The target is acyl carrier protein: MTTTPSQGGSQTAPTAQTAQGSPRELLETTLREIVPDASLDGVSGDADLRETFELDSLDFVELVERLGKRAGFRIEDDDADQLRTINTATAFLSRGMRRTG

The starting binder is an antibody Fv: VH: EVQLVQSGAEVKKPGSSVKVSCKASGGLSSNYVISWVRQAPGQGLEWMGGILLPLDLINYAQKFQGRVTITADESTSTAYMELSSLRSEDTAVYYCARYVKRHVSSDTTPHSWGQGTLVTVSS VL: NFMLTQPHSVSESPGKTVTISCTRSSGNIGYADVYWYQQRPGSAPTTVIYRNTNRPSGVPDRFSGSIDSSSNSASLTISGLKTEDEADYYCQSNRVTSIHYVFGGGTKLTVL

Backbone model:
Amino acid sequence: MTTTPSQGGSQTAPTAQTAQGSPRELLETTLREIVPDASLDGVSGDADLRETFELDSLDFVELVERLGKRAGFRIEDDDADQLRTINTATAFLSRGMRRTG
Amino acid sequence: EVQLVQSGAEVKKPGSSVKVSCKASGGLSSNYVISWVRQAPGQGLEWMGGILLPLDLINYAQKFQGRVTITADESTSTAYMELSSLRSEDTAVYYCARYVKRHVSSDTTPHSWGQGTLVTVSS
Amino acid sequence: NFMLTQPHSVSESPGKTVTISCTRSSGNIGYADVYWYQQRPGSAPTTVIYRNTNRPSGVPDRFSGSIDSSSNSASLTISGLKTEDEADYYCQSNRVTSIHYVFGGGTKLTVL
């Protein structure tokens, strides 16, 4: 149940998807469920996530499933390339979460 | 080392169902997949479906969609595969196999196989 | 969905080297993992290669796996062939966003 007061031409009201914070925080939290000590701190935004965190293909399936549940939308095989790095994954998650909000 | 022990051989009539069990000696609570694979006489290996624990994420091969049900009971460390509407073409040895994700175990054998369960479908 | 194609049979003499190919019909094999299984008659399969190149404990180092992304294929290579290597060999791989596995058709290895 969400009813928020309308605010003038400047949009400062929270959106329906803000319960978990930023796409980067969502990605990191989800990675920690698979690799408990995972941290995005100090990782280049262009670094390959599978190589960086040594994810095998089944780890990646788990990541995709958990991300989809948290983000509220389905992630398809054609989307897999967009989850390659922090930069592409956060952009992808941001777009998907906005479509469902 | 996890051993997968399957239920014994079964003889079934066409149109009936069979439920094969697969007990894991080390438990089912770890993050891993139990796959079900069958092999008809003289034929190759055919993937039927699998379940990723503990998420209970299940998927089935399209060929078996609607006829196969995979479940797991963590309290008894046992996974199950039920195949309904049996036909003579379903005569095969049915295997369970355990795939362990990289971040759950180090270098133990990542795919353990059960001993197989012969299901014979005949009138 | 994708298929994995293996030669139906290969044969080679003891002491020699054999390579069994596994070609993926669609999707990039480099984004997935490849597993190789050995099956002797009357027995359950056993894993000889996991995650493309790794050997389980107890598997001799004369077994090796490789990936060739340019041909979208994997290979199992067995050097120093022994008569005990005579078996059926299956490759297996997966989709990247869901639990979905495919086996190759299998290769019967004969050691003459």

The site is largely helical and strongly acidic, with target E54, D56, D59, E62, E65 and D77 lying among hydrophobic residues such as L58, F60 and V64. Binder residues are marked heavy or light, and each chain is numbered sequentially. The structures here are computed, and every shift in binding is predicted rather than measured. Each step is compared with the working design, the best variant up to that point.

What does heavy L57R + heavy H103I do? The modelled interaction gets weaker, so the pair is dropped. Heavy R57 adds a salt bridge to target E65. In CDR-H3, however, heavy H103 nestles against target V35, E54, L55 and D59 and hydrogen-bonds to the F53 backbone, whereas isoleucine finds no lasting contact. That loss probably outweighs the new bridge.

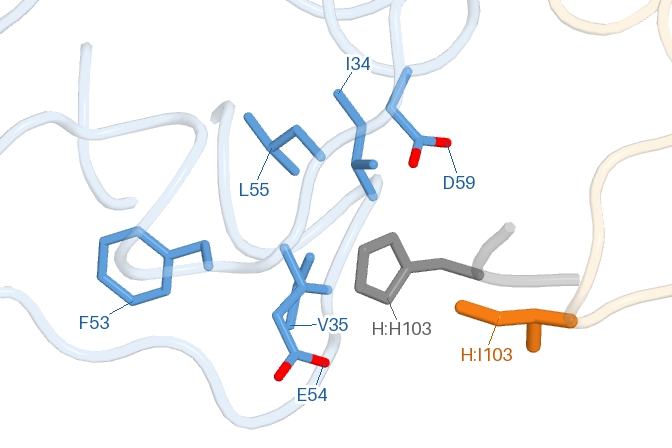
Heavy H103I beside target V35, F53, E54, L55 and D59, with the old side chain gray, the new one orange and target residues blue. In every panel, a dashed line is a polar contact in that particular model; a bond that most other predictions lack is treated as absent in the text.

How about heavy L57H + light Y31H? Predicted affinity is about the same, and the start remains the working design. Heavy H57, in CDR-H2, adds a hydrogen bond to target E65. Light H31, in CDR-L1, keeps the backbone bond to target R50 but loses tyrosine's contacts with D81. The effects may cancel, or both may be small.

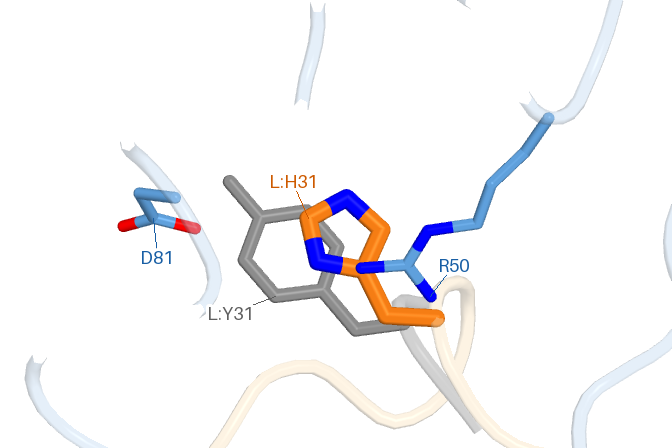
Light Y31H with target R50 and D81.

What follows from light N94L? It outperforms the start in silico and becomes the working design. This CDR-L3 side chain trades a hydrogen bond to target S57 for packing against it, while light D33 gains a backbone bond to the same serine. Leucine plausibly suits the spot because it fills space without burying a polar group.

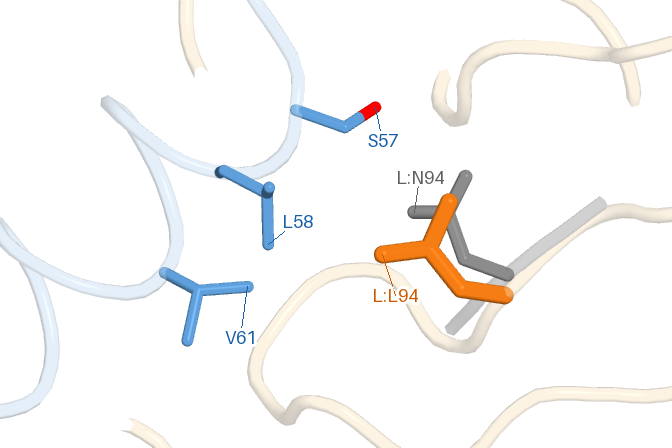
Light N94L with target S57, L58 and V61.

Where does light Y31H + light T97R lead? Predicted affinity is lower, and neither change stays. Light H31 preserves the backbone bond to target R50. Light T97, in CDR-L3, fits against target V64, E76 and D77 and hydrogen-bonds to D77, while arginine merely rests against that aspartate. Close fit seems to matter more here than opposite charge.

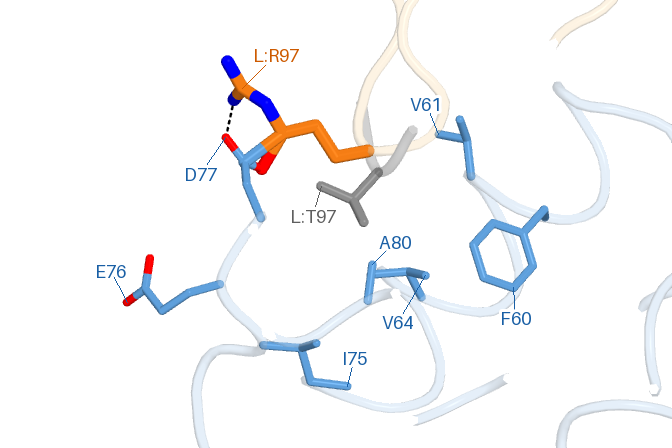
Light T97R near target V64, E76 and D77.

What happens with heavy P54V + light V96A? The modelled interaction gets stronger, and both are carried forward. In CDR-H2, proline only grazes target R66, but valine packs against E62, as neighboring heavy L55 now does. Light A96 gives up valine's packing on target F60 and backbone bond to D77. The heavy chain's gains may explain the result, though neither change is tested alone.

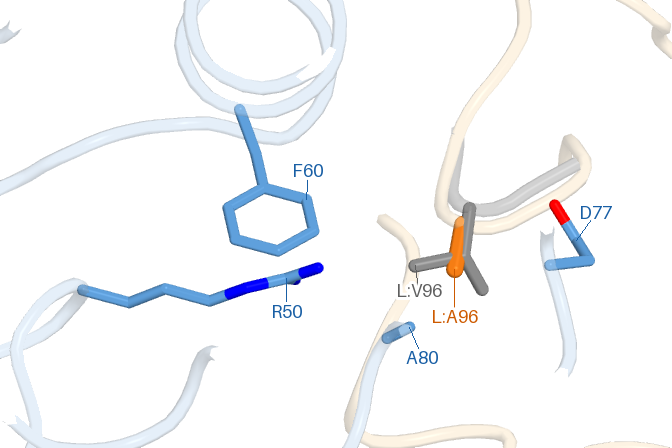
Light V96A among target R50, F60, D77 and A80.

Does reversing a charge with light R95E matter? The variant ties the working design in silico and is set aside. This CDR-L3 residue still lies against target D77, but a salt bridge gives way to neighboring negative charges. The bridge apparently contributes little.

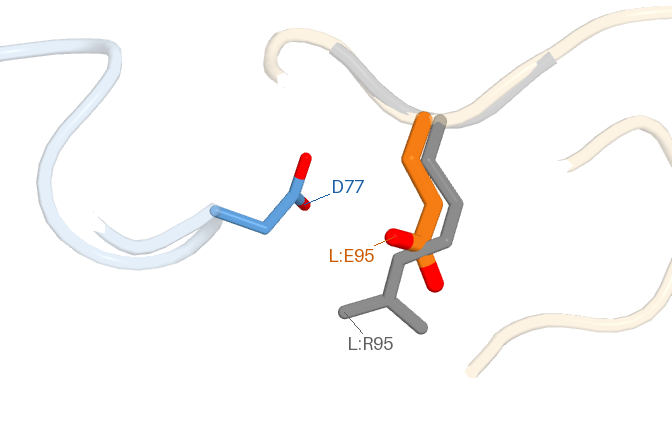
Light R95E beside target D77.

What comes of heavy V100P in CDR-H3? Predicted affinity holds roughly level, so valine stays. Either residue only brushes target D56 and L58, and heavy R102 gains packing against target E54 without evident benefit.

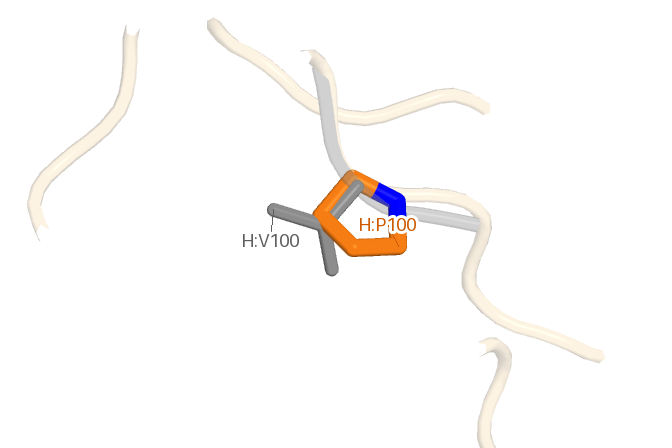
Heavy V100P, with no target residue near enough to draw.

How does heavy V100E + light R51H fare? It underperforms in silico and is discarded. Heavy E100 remains marginal to the interface, and light H51, in CDR-L2, touches target D56 as arginine does, but heavy R102 loses its salt bridge to target E54. Both changes make the binder more negative, which likely suits this acidic surface poorly.

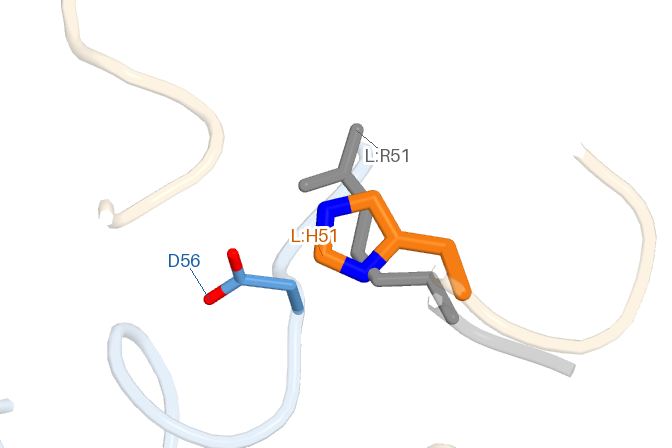
Light R51H beside target D56.

What about heavy K101Y + heavy H103N? The modelled interaction weakens, leaving the working design as it is. Tyrosine replaces lysine's salt bridges to target D59 and E62 with packing and a hydrogen bond, while asparagine holds none of histidine's contacts. Heavy R102 switches from target E54 to bridge D59 and E62, apparently without making up the difference.

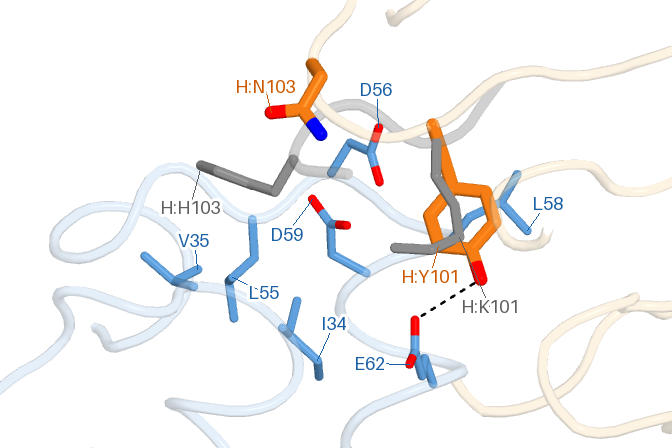
Heavy K101Y + heavy H103N with target V35, L55, L58, D59 and E62.

What is the effect of light D33K + light T97K? Predicted affinity is far lower, and the pair is rejected. Beforehand, light D33 in CDR-L1 hydrogen-bonds to target S57, and light T97 to target D77. The variant cannot be placed reliably on the target, so its contacts are unknown. Long lysines may disrupt both sets of bonds despite their favorable charge.

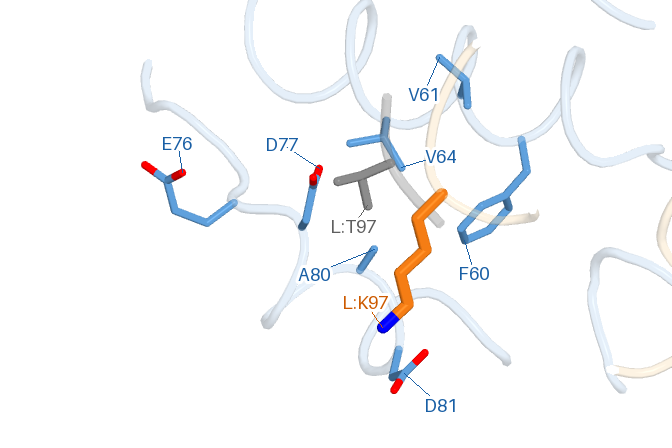
Light T97K near target V64, E76, D77 and A80.

And light Y31F + light T97S? The modelled interaction is essentially unchanged, and neither is adopted. Phenylalanine loses the hydrogen bond to target D81 but still leans on it. Serine packs less widely than threonine yet retains target V64 and hydrogen bonds to D77, suggesting that a small hydroxyl side chain is what counts.

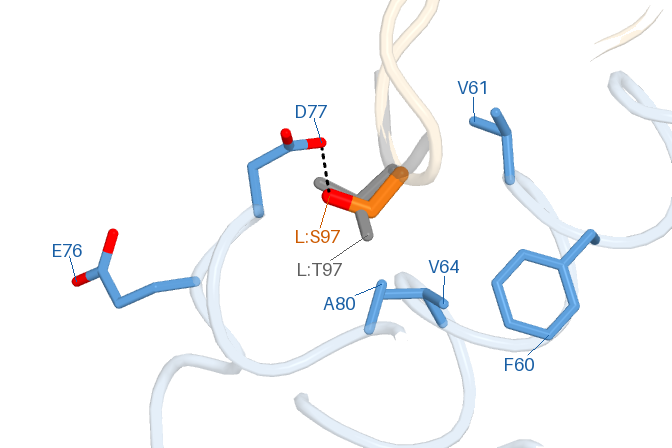
Light T97S near target V64, E76, D77 and A80.

What does heavy Y99A + light N54E bring? Predicted affinity is higher, and both join the working design. Heavy position 99, in CDR-H3, only skims target L58 with either side chain, and light position 54, in CDR-L2, has no stable contact, so direct contacts do not explain this. Heavy K101 gains packing on target D59 and E62, and heavy R102 on target E54, perhaps because the loop settles differently.

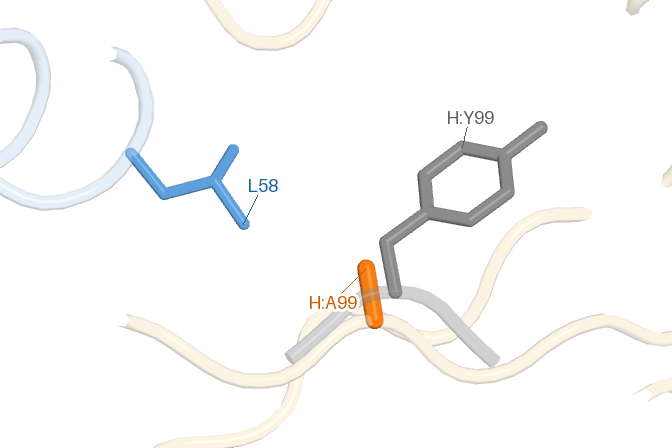
Heavy Y99A near target L58.

How does light Y31E + light A96V compare? It performs about equally in silico and is not retained. The restored valine packs against target F60, D77 and A80. Meanwhile, glutamate keeps the backbone bond to target R50 but not the packing, and heavy K101 loses its packing on target E62. Gains and losses may balance.

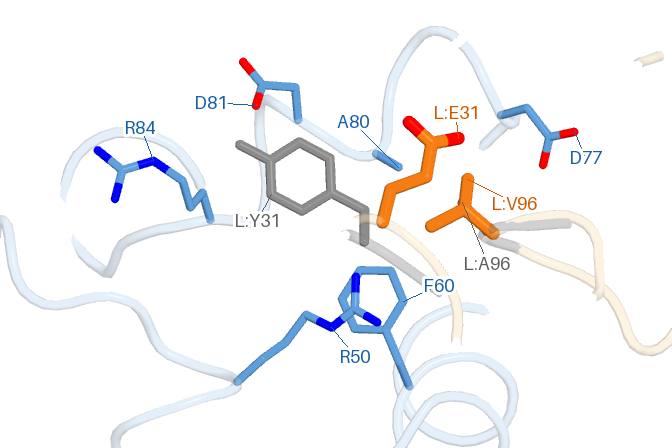
Light Y31E + light A96V with target R50, F60, D77, A80 and D81.

What results from heavy L55G + light R51D? The modelled interaction gets much weaker, so both are dropped. Glycine removes the leucine side chain lying across target E62, E65 and R66. Aspartate forfeits arginine's salt bridge and packing with target D56, and may be repelled by it. Either loss could dominate.

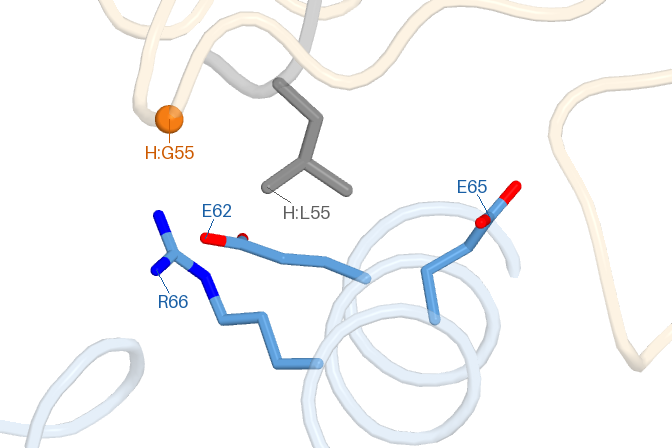
Heavy L55G with target E62, E65 and R66.

How does heavy V33W play out in CDR-H1? It underperforms by a wide margin in silico, and valine remains. Both side chains contact target L58, and light T97 gains packing on target A80, but heavy V54 loses its hold on target E62. These modest shifts hardly explain so large a drop, though the bulky ring may crowd its neighbors.

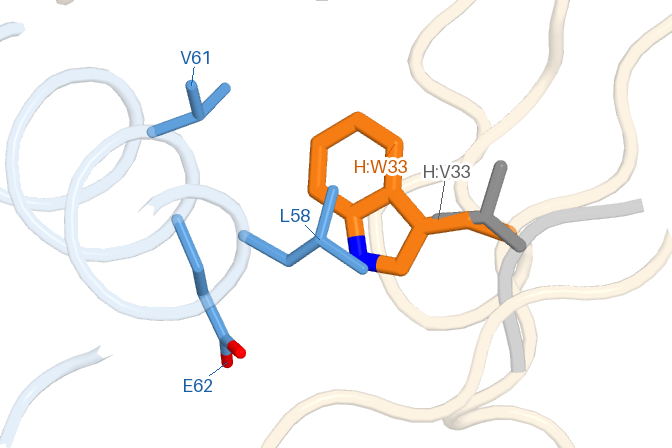
Heavy V33W with target L58, V61 and E62.

What does heavy K101V do? Predicted affinity is lower, so lysine is kept. Valine still touches target L58 and D59 but cannot form the salt bridges to D59 and E62, and nearby binder contacts rearrange. This single change supports the inference that a long, positive side chain belongs here.

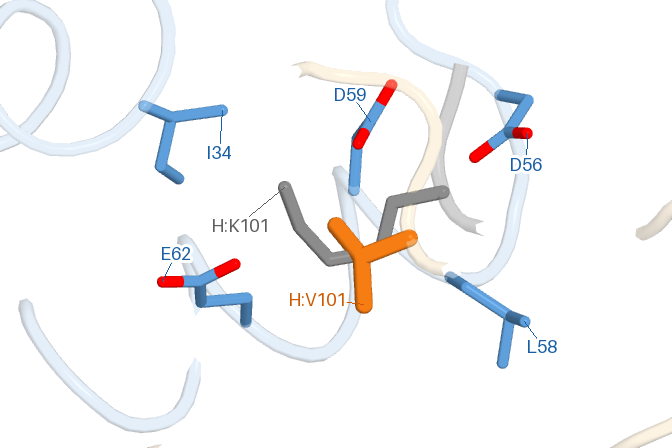
Heavy K101V with target D56, L58, D59 and E62.

The best design overall carries heavy P54V + heavy Y99A + light N54E + light N94L + light V96A. Its predicted affinity is far higher than the start's, and its interface is modelled with confidence.

Its sequence is: VH: EVQLVQSGAEVKKPGSSVKVSCKASGGLSSNYVISWVRQAPGQGLEWMGGILLVLDLINYAQKFQGRVTITADESTSTAYMELSSLRSEDTAVYYCARAVKRHVSSDTTPHSWGQGTLVTVSS VL: NFMLTQPHSVSESPGKTVTISCTRSSGNIGYADVYWYQQRPGSAPTTVIYRNTERPSGVPDRFSGSIDSSSNSASLTISGLKTEDEADYYCQSLRATSIHYVFGGGTKLTVL

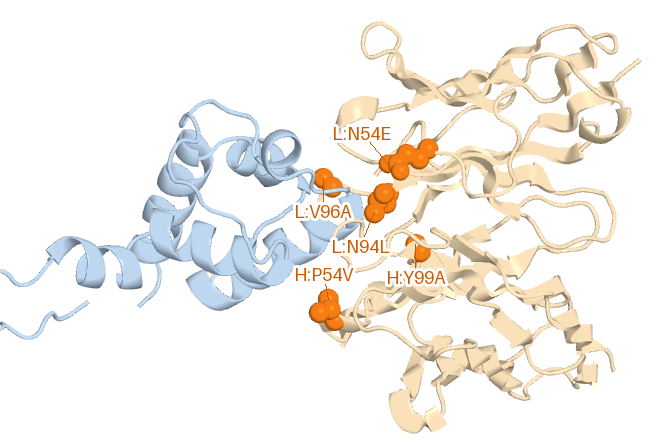
The whole final complex, with the target pale blue, the binder pale orange and side chains that differ from the start as orange spheres.

So what does this target want? The predictions favor positive charge in particular places: heavy K101 between target D59 and E62, and light R51 at target D56. They favor histidine at heavy 103, which both packs and bonds to the target backbone, and short polar side chains facing target S57 and D77, namely aspartate at light 33 and threonine or serine at light 97. Aliphatic packing completes the interface, with valine at heavy 33 and 54 and leucine at heavy 55 and light 94. Many of these preferences rest on paired changes, while light 31 and 95 appear tolerant.

The same predictions argue against great bulk at heavy 33, stripping the side chain from heavy 55, removing the well-placed positive charges, and putting long basic residues into snug hydrogen-bonding positions simply because the target is acidic.